# Side-chain requirements at a nanobody interface with GcvH

The target is the glycine cleavage system protein GcvH from an unclassified Caballeronia: MDFPQELRYTASHEWIRVEPDGIAAIGLTSHAGEALGDIVFVELPNVGADVTAGLACALVESVKAASDIYAPLTGKVTAINETVKNSPDTMMEAPYENWLFKISFDGEQQLAPLLSADDYAHGLE

The starting binder is a 114-residue nanobody: QVQLVESGGGLVQAEGSLRLSCLVSGDLASAQSAGWYRQAPGKQREFVARIQSDGSIKYADSVRGRFTISKDNSKKTLYLQMGSLQPEDTAVYYCRLFLGLIYWGQGTQVTVSS

Modelled complex:
Amino acid sequence: MDFPQELRYTASHEWIRVEPDGIAAIGLTSHAGEALGDIVFVELPNVGADVTAGLACALVESVKAASDIYAPLTGKVTAINETVKNSPDTMMEAPYENWLFKISFDGEQQLAPLLSADDYAHGLE
Amino acid sequence: QVQLVESGGGLVQAEGSLRLSCLVSGDLASAQSAGWYRQAPGKQREFVARIQSDGSIKYADSVRGRFTISKDNSKKTLYLQMGSLQPEDTAVYYCRLFLGLIYWGQGTQVTVSS
Repeated sequence: MDFPQELRYTASHEWIRVEPDGIAAIGLTSHAGEALGDIVFVELPNVGADVTAGLACALVESVKAASDIYAPLTGKVTAINETVKNSPDTMMEAPYENWLFKISFDGEQQLAPLLSADDYAHGLE
Repeated sequence: QVQLVESGGGLVQAEGSLRLSCLVSGDLASAQSAGWYRQAPGKQREFVARIQSDGSIKYADSVRGRFTISKDNSKKTLYLQMGSLQPEDTAVYYCRLFLGLIYWGQGTQVTVSS
């Protein structure tokens, strides 16, 4: 199972794409999708909401389970993916293209605890 | 800082009824959604019932027709009326609120004896 090398990861299966101007796009890994199965519902934070690294800020539901999505960074939500919100069953068709929400964050030091693709993959073994 | 406190759980005989309450310290009326989830021993937490801000309601198939979710915004309380209870309904029941962020209660135990 390949994990894009340009992304950062969490142990709770979020991926992070750092974008220009202190923005990060957040999504779920393909591994999370395999564990969840068919996704039927997602709740995303409001644009403008403050999120805190390590705290639950979103929810994903499959036919068999409900799981929290944890913010990987402290900051403010700047965007949500309306296409995924309206059609959550499509989220895992392209998990690394289907971002869920974006965070504006301060401080590059916040990225230090995030995992590389290799470290994330080794944690799954 | 929203807090959720569930109450009303307990031991009940099969075919009995219980009403769960969830007292919300925040603005329940403004919540994007409010709902109930449950977790039985050895199982994953699963959806039970949800009210969305537009008033729409959804139930898990396993409880449809037996459970009723409601809320009273003036009392800041979310309810789950559970009827025709079966041993399979035994679980810890959690209140959840989506108000900008997601908040969970601590849970209340429901045990259905045969």

Residues are numbered sequentially along each chain, without an antibody numbering scheme. All structures and binding effects here are computed, and none is measured.

The site centres on target strands bearing acidic Glu43, Glu61 and Asp68 among nonpolar Phe41, Ala58 and Leu59, bordered by loops at Leu44–Asn46 and Leu55–Ala56. The nanobody meets it with all three CDRs and part of its framework. Each round mutates the best design so far, called the reference, and is compared with it.

## The CDR3 loop

Round 1 introduces I102S, and predicted affinity increases greatly. The binder's Ile102 rests against target Cys57, Ala58 and Leu59, whereas serine only grazes Ala56 and Asp68. These contacts do not explain the gain, although a small polar residue may sit more comfortably beside the aspartate. The variant becomes the reference.

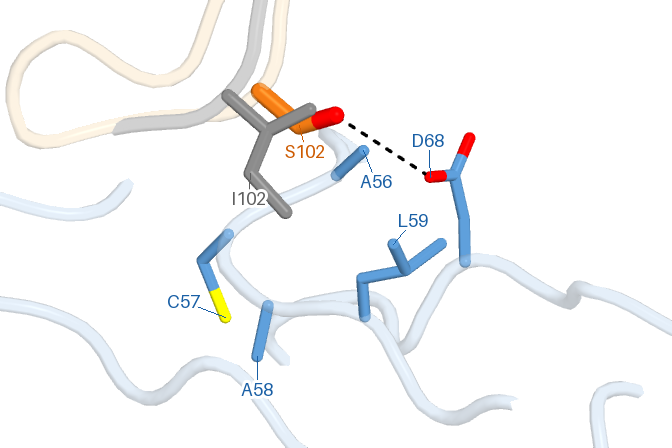
I102S near target Ala56–Leu59 and Asp68, with the old side chain gray, the new one orange and target residues blue. Only one of the repeated predictions is pictured each time, with dashes for its possible hydrogen bonds; the text counts only contacts that most of the models share.

Round 2 combines G100A and L101M, which together are predicted to boost binding. Binder position 100 loses its faint contact with target Pro45 and Asn46, while position 101 moves from Cys57 to Leu55. The binder's Phe98 now also reaches Cys57 and Ala58, and Ser102 forms a backbone-to-backbone hydrogen bond with Ala56. The loop appears to settle more closely, though neither mutation can be credited alone. Both are carried forward.

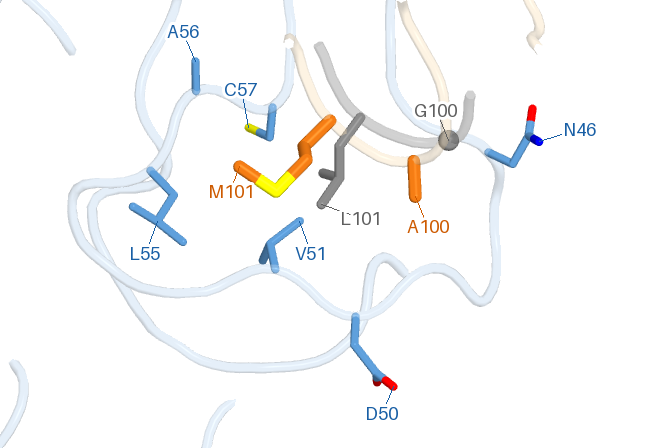
G100A and L101M near target Asn46, Leu55, Ala56 and Cys57.

With A100N in round 3, predicted affinity is higher. Alanine has no stable partner, but asparagine lies against target Pro45 and Ala49 and hydrogen-bonds to both the side chain and backbone of Asn46. The binder's Gln32 also gains a bond to the backbone of Leu44. A short amide, able to donate and accept hydrogen bonds, seems well matched to this loop. This design is the new reference.

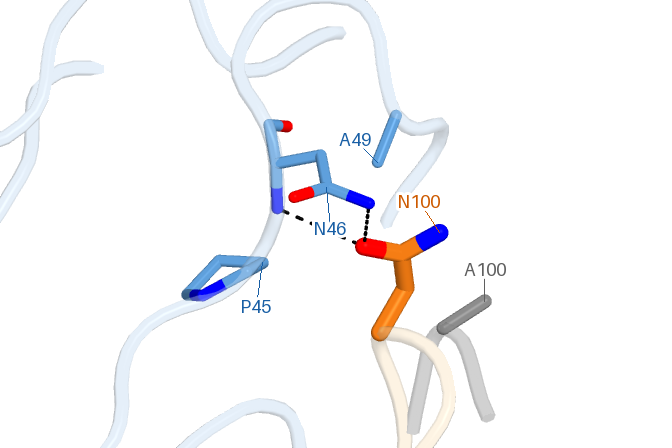
A100N beside target Pro45, Asn46 and Ala49.

## The strand face around Glu43 and Glu61

Round 4 pairs R96E with F98W in CDR3, and predicted affinity falls sharply. In the reference, binder Arg96 forms a salt bridge with target Glu43 and leans on Leu59, while Phe98 contacts Glu43, Leu44, Pro45, Cys57 and Ala58. The variant cannot be placed reliably on the target and is discarded. Charge repulsion, crowding by tryptophan or both could be responsible.

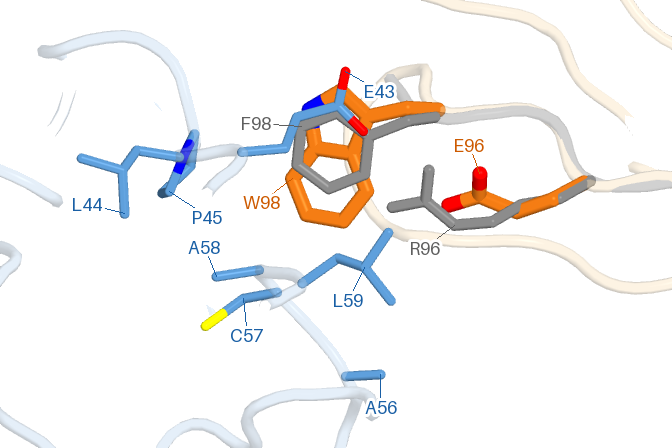
R96E and F98W, laid onto the reference pose, near target Glu43–Pro45 and Ala56–Leu59.

In round 5, F98L is predicted to diminish binding severely. Of phenylalanine's target partners, leucine retains only Glu43. Binder Asn100 also loses its bonds to Asn46 and its contact with Ala49, although Ser102 gains packing against Ala56. The ring probably both fills this hollow and positions the neighbouring loop, and Phe98 stays.

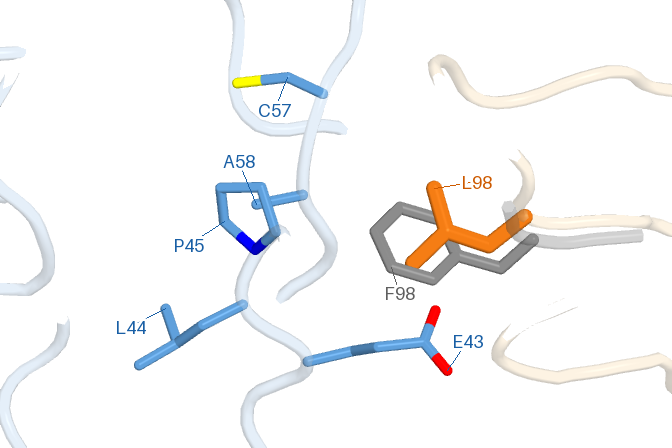
F98L among target Glu43, Leu44, Pro45, Cys57 and Ala58.

The CDR2 mutation R50L, in round 6, gives a much lower predicted affinity. Leucine preserves arginine's packing on target Phe41 but cannot form its salt bridge with Glu61. Binder Tyr37 also stops packing against Glu61, and Phe98 against Pro45. Nonpolar contact alone appears insufficient, and the mutation is dropped.

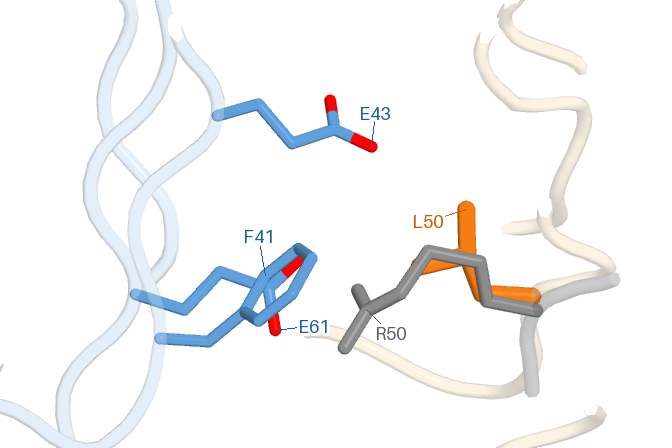
R50L with target Phe41, Glu43 and Glu61.

Round 7 brings Q52I in CDR2 together with R96F, and the variant is predicted to bind more weakly. Binder position 52 loses a marginal contact with target Phe41. Phe96 still meets Leu59 but gives up the Glu43 salt bridge, and binder Tyr37 leaves Leu59. The missing charge is a plausible cause, though it is not isolated here. Neither change is kept.

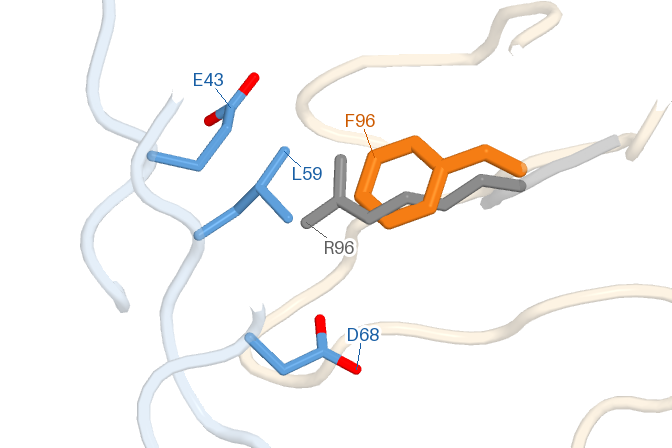
R96F near target Glu43, Leu59 and Asp68.

For F98V in round 8, predicted affinity decreases steeply, and no dependable binding pose emerges. Valine is short and branches close to the backbone, so it probably cannot span the gap from target Pro45 to Ala58 as phenylalanine does. The reference stands.

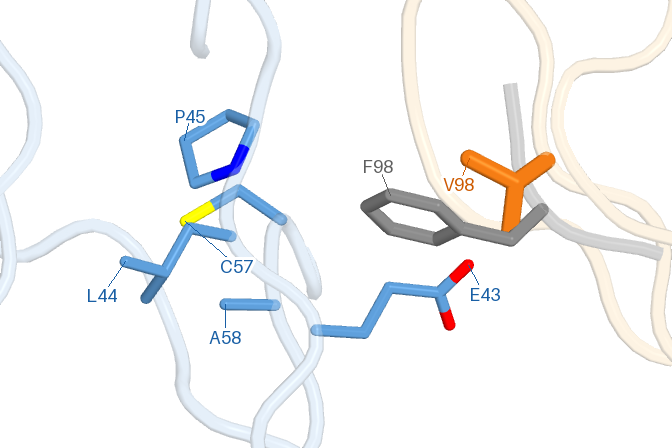
F98V with target Glu43–Pro45, Cys57 and Ala58.

Round 9 makes the substitution R96K, and predicted affinity is lower. Lysine keeps both the salt bridge with target Glu43 and the packing on Leu59, so the contacts leave the loss unexplained. Arginine's broader, flat charged group may offer better geometry, and it is retained.

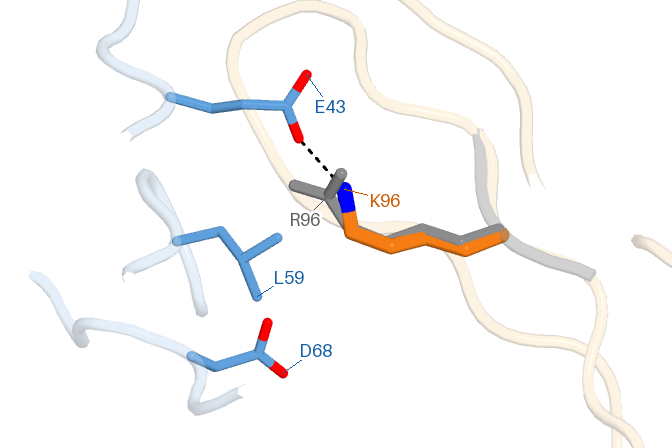
R96K near target Glu43, Leu59 and Asp68.

## CDR3 and the adjoining target loops

In round 10, S102G is predicted to weaken binding greatly. In the reference, binder Ser102 hydrogen-bonds to target Asp68 as well as to the Ala56 backbone, whereas glycine makes no lasting contact. The binder's Gln32 and Asn100 lose their bonds to the target backbone, and Phe98 loses Ala58. Removing the hydroxyl and adding flexibility may loosen the whole loop, so serine remains.

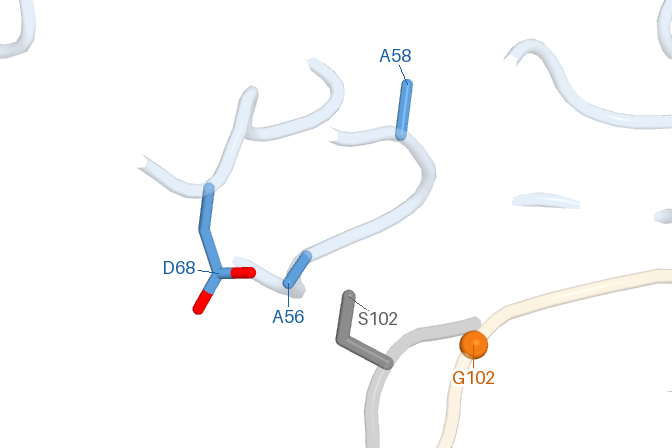
S102G near target Ala56, Ala58 and Asp68.

Round 11 joins F98L to N100P, with a large decrease in predicted affinity. Leu98 again reaches only target Glu43, and proline, unable to donate hydrogen bonds, merely brushes Ala49, Asp50 and Cys57. New contacts from binder Gln32 to Asn46 and from Met101 to Val51 do not compensate. Since F98L alone is already costly, proline's share is unclear. The pair is set aside.

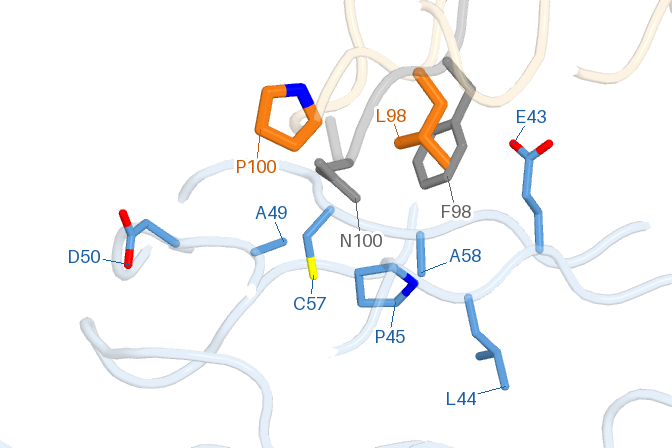
F98L and N100P near target Glu43–Pro45, Ala49, Asp50, Cys57 and Ala58.

The round 12 variant, carrying S33T in CDR1 and F98L, is predicted to bind far more weakly. Threonine keeps serine's hydrogen bond to target Glu43 and adds packing there. Otherwise the pattern repeats round 5, with Leu98 confined to Glu43 and binder Asn100 detached from Asn46 and Ala49. Threonine does not offset the missing ring, and the reference is unchanged.

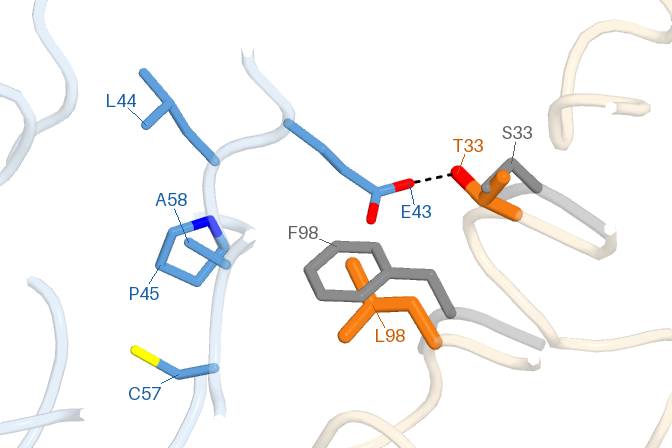
S33T and F98L with target Glu43–Pro45, Cys57 and Ala58.

Round 13 applies S33L and F98Y, and predicted affinity is far lower. The complex is too uncertain for contacts to be assigned. Leucine lacks the hydroxyl that bonds to target Glu43, while tyrosine adds one in a largely nonpolar hollow. Either could be at fault, and neither is adopted.

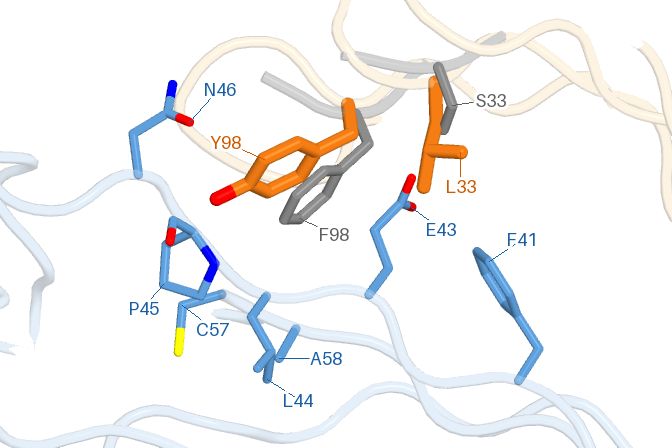
S33L and F98Y, laid onto the reference pose, near target Phe41, Glu43–Asn46, Cys57 and Ala58.

## CDR2 and CDR3 across the site

With R50S in round 14, predicted affinity drops heavily. Serine reaches neither target Phe41 nor Glu61, and binder Tyr37 loses its packing on Glu61. The binder's Lys58 forms a substitute salt bridge with that glutamate, which suggests that a nearby positive charge is not enough. Arg50 is retained.

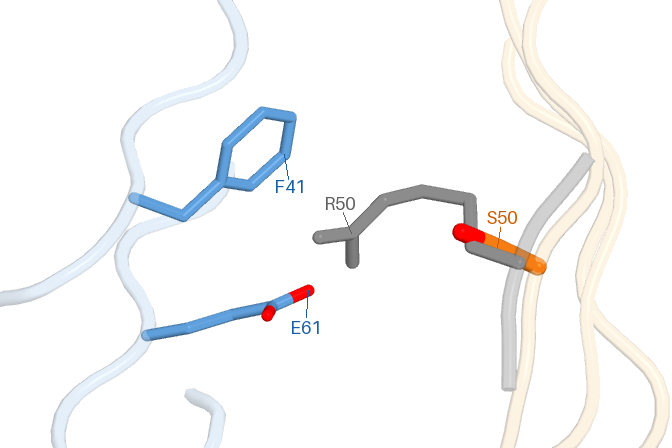
R50S near target Phe41 and Glu61.

N100Y, in round 15, is predicted to diminish binding. Tyrosine holds none of asparagine's contacts with target Pro45, Asn46 and Ala49, and binder Gln32 loses its bond to Leu44. The bulky ring probably cannot reproduce the amide's close hydrogen bonding, so Asn100 stays.

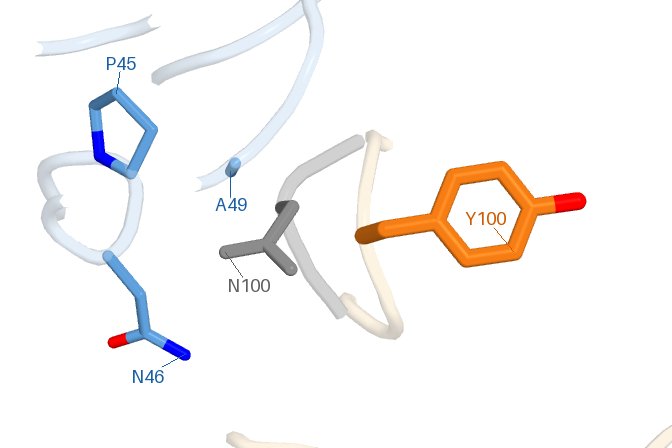
N100Y beside target Pro45, Asn46 and Ala49.

Round 16 combines R50F and R96L, and predicted affinity is much lower, with no trustworthy pose. Neither new side chain can form a salt bridge, which would deprive target Glu61 and Glu43 of their arginine partners. This fits the earlier losses at both positions, and the variant is discarded.

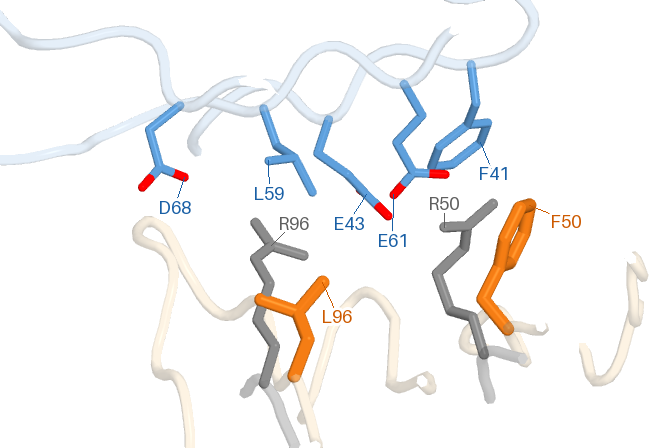
R50F and R96L near target Phe41, Glu43, Leu59, Glu61 and Asp68.

## The resulting interface

The best design overall is the one from round 3: QVQLVESGGGLVQAEGSLRLSCLVSGDLASAQSAGWYRQAPGKQREFVARIQSDGSIKYADSVRGRFTISKDNSKKTLYLQMGSLQPEDTAVYYCRLFLNMSYWGQGTQVTVSS

It differs from the start by G100N, L101M and I102S, has a confidently modelled interface and is predicted to bind much more tightly.

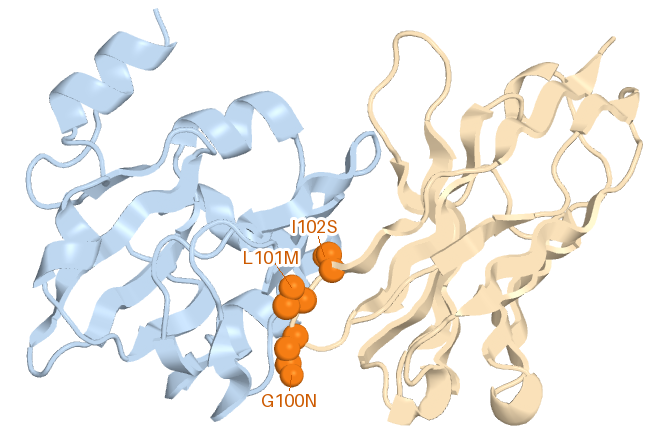
The whole final complex, with the target pale blue, the binder pale orange and side chains that differ from the start as orange spheres.

Against this target, the predictions favor arginines at binder positions 50 and 96, paired with target Glu61 and Glu43, and phenylalanine at 98 to fill the hollow between Pro45 and Ala58. They also favor small polar residues in CDR3, with Asn100 bonding to Asn46 and Ser102 to Ala56 and Asp68. Met101 suits Leu55, though its benefit is not isolated. Binder Gln32 and Ser33 add hydrogen bonds, as do framework Tyr37, Arg45 and Trp104, which are never varied.

The predictions argue against giving up either arginine, even for lysine at 96, against smaller aliphatic residues at 98, against tyrosine at 100, and against glycine or isoleucine at 102. Tryptophan and tyrosine at 98 fare poorly too, but appear only alongside other mutations.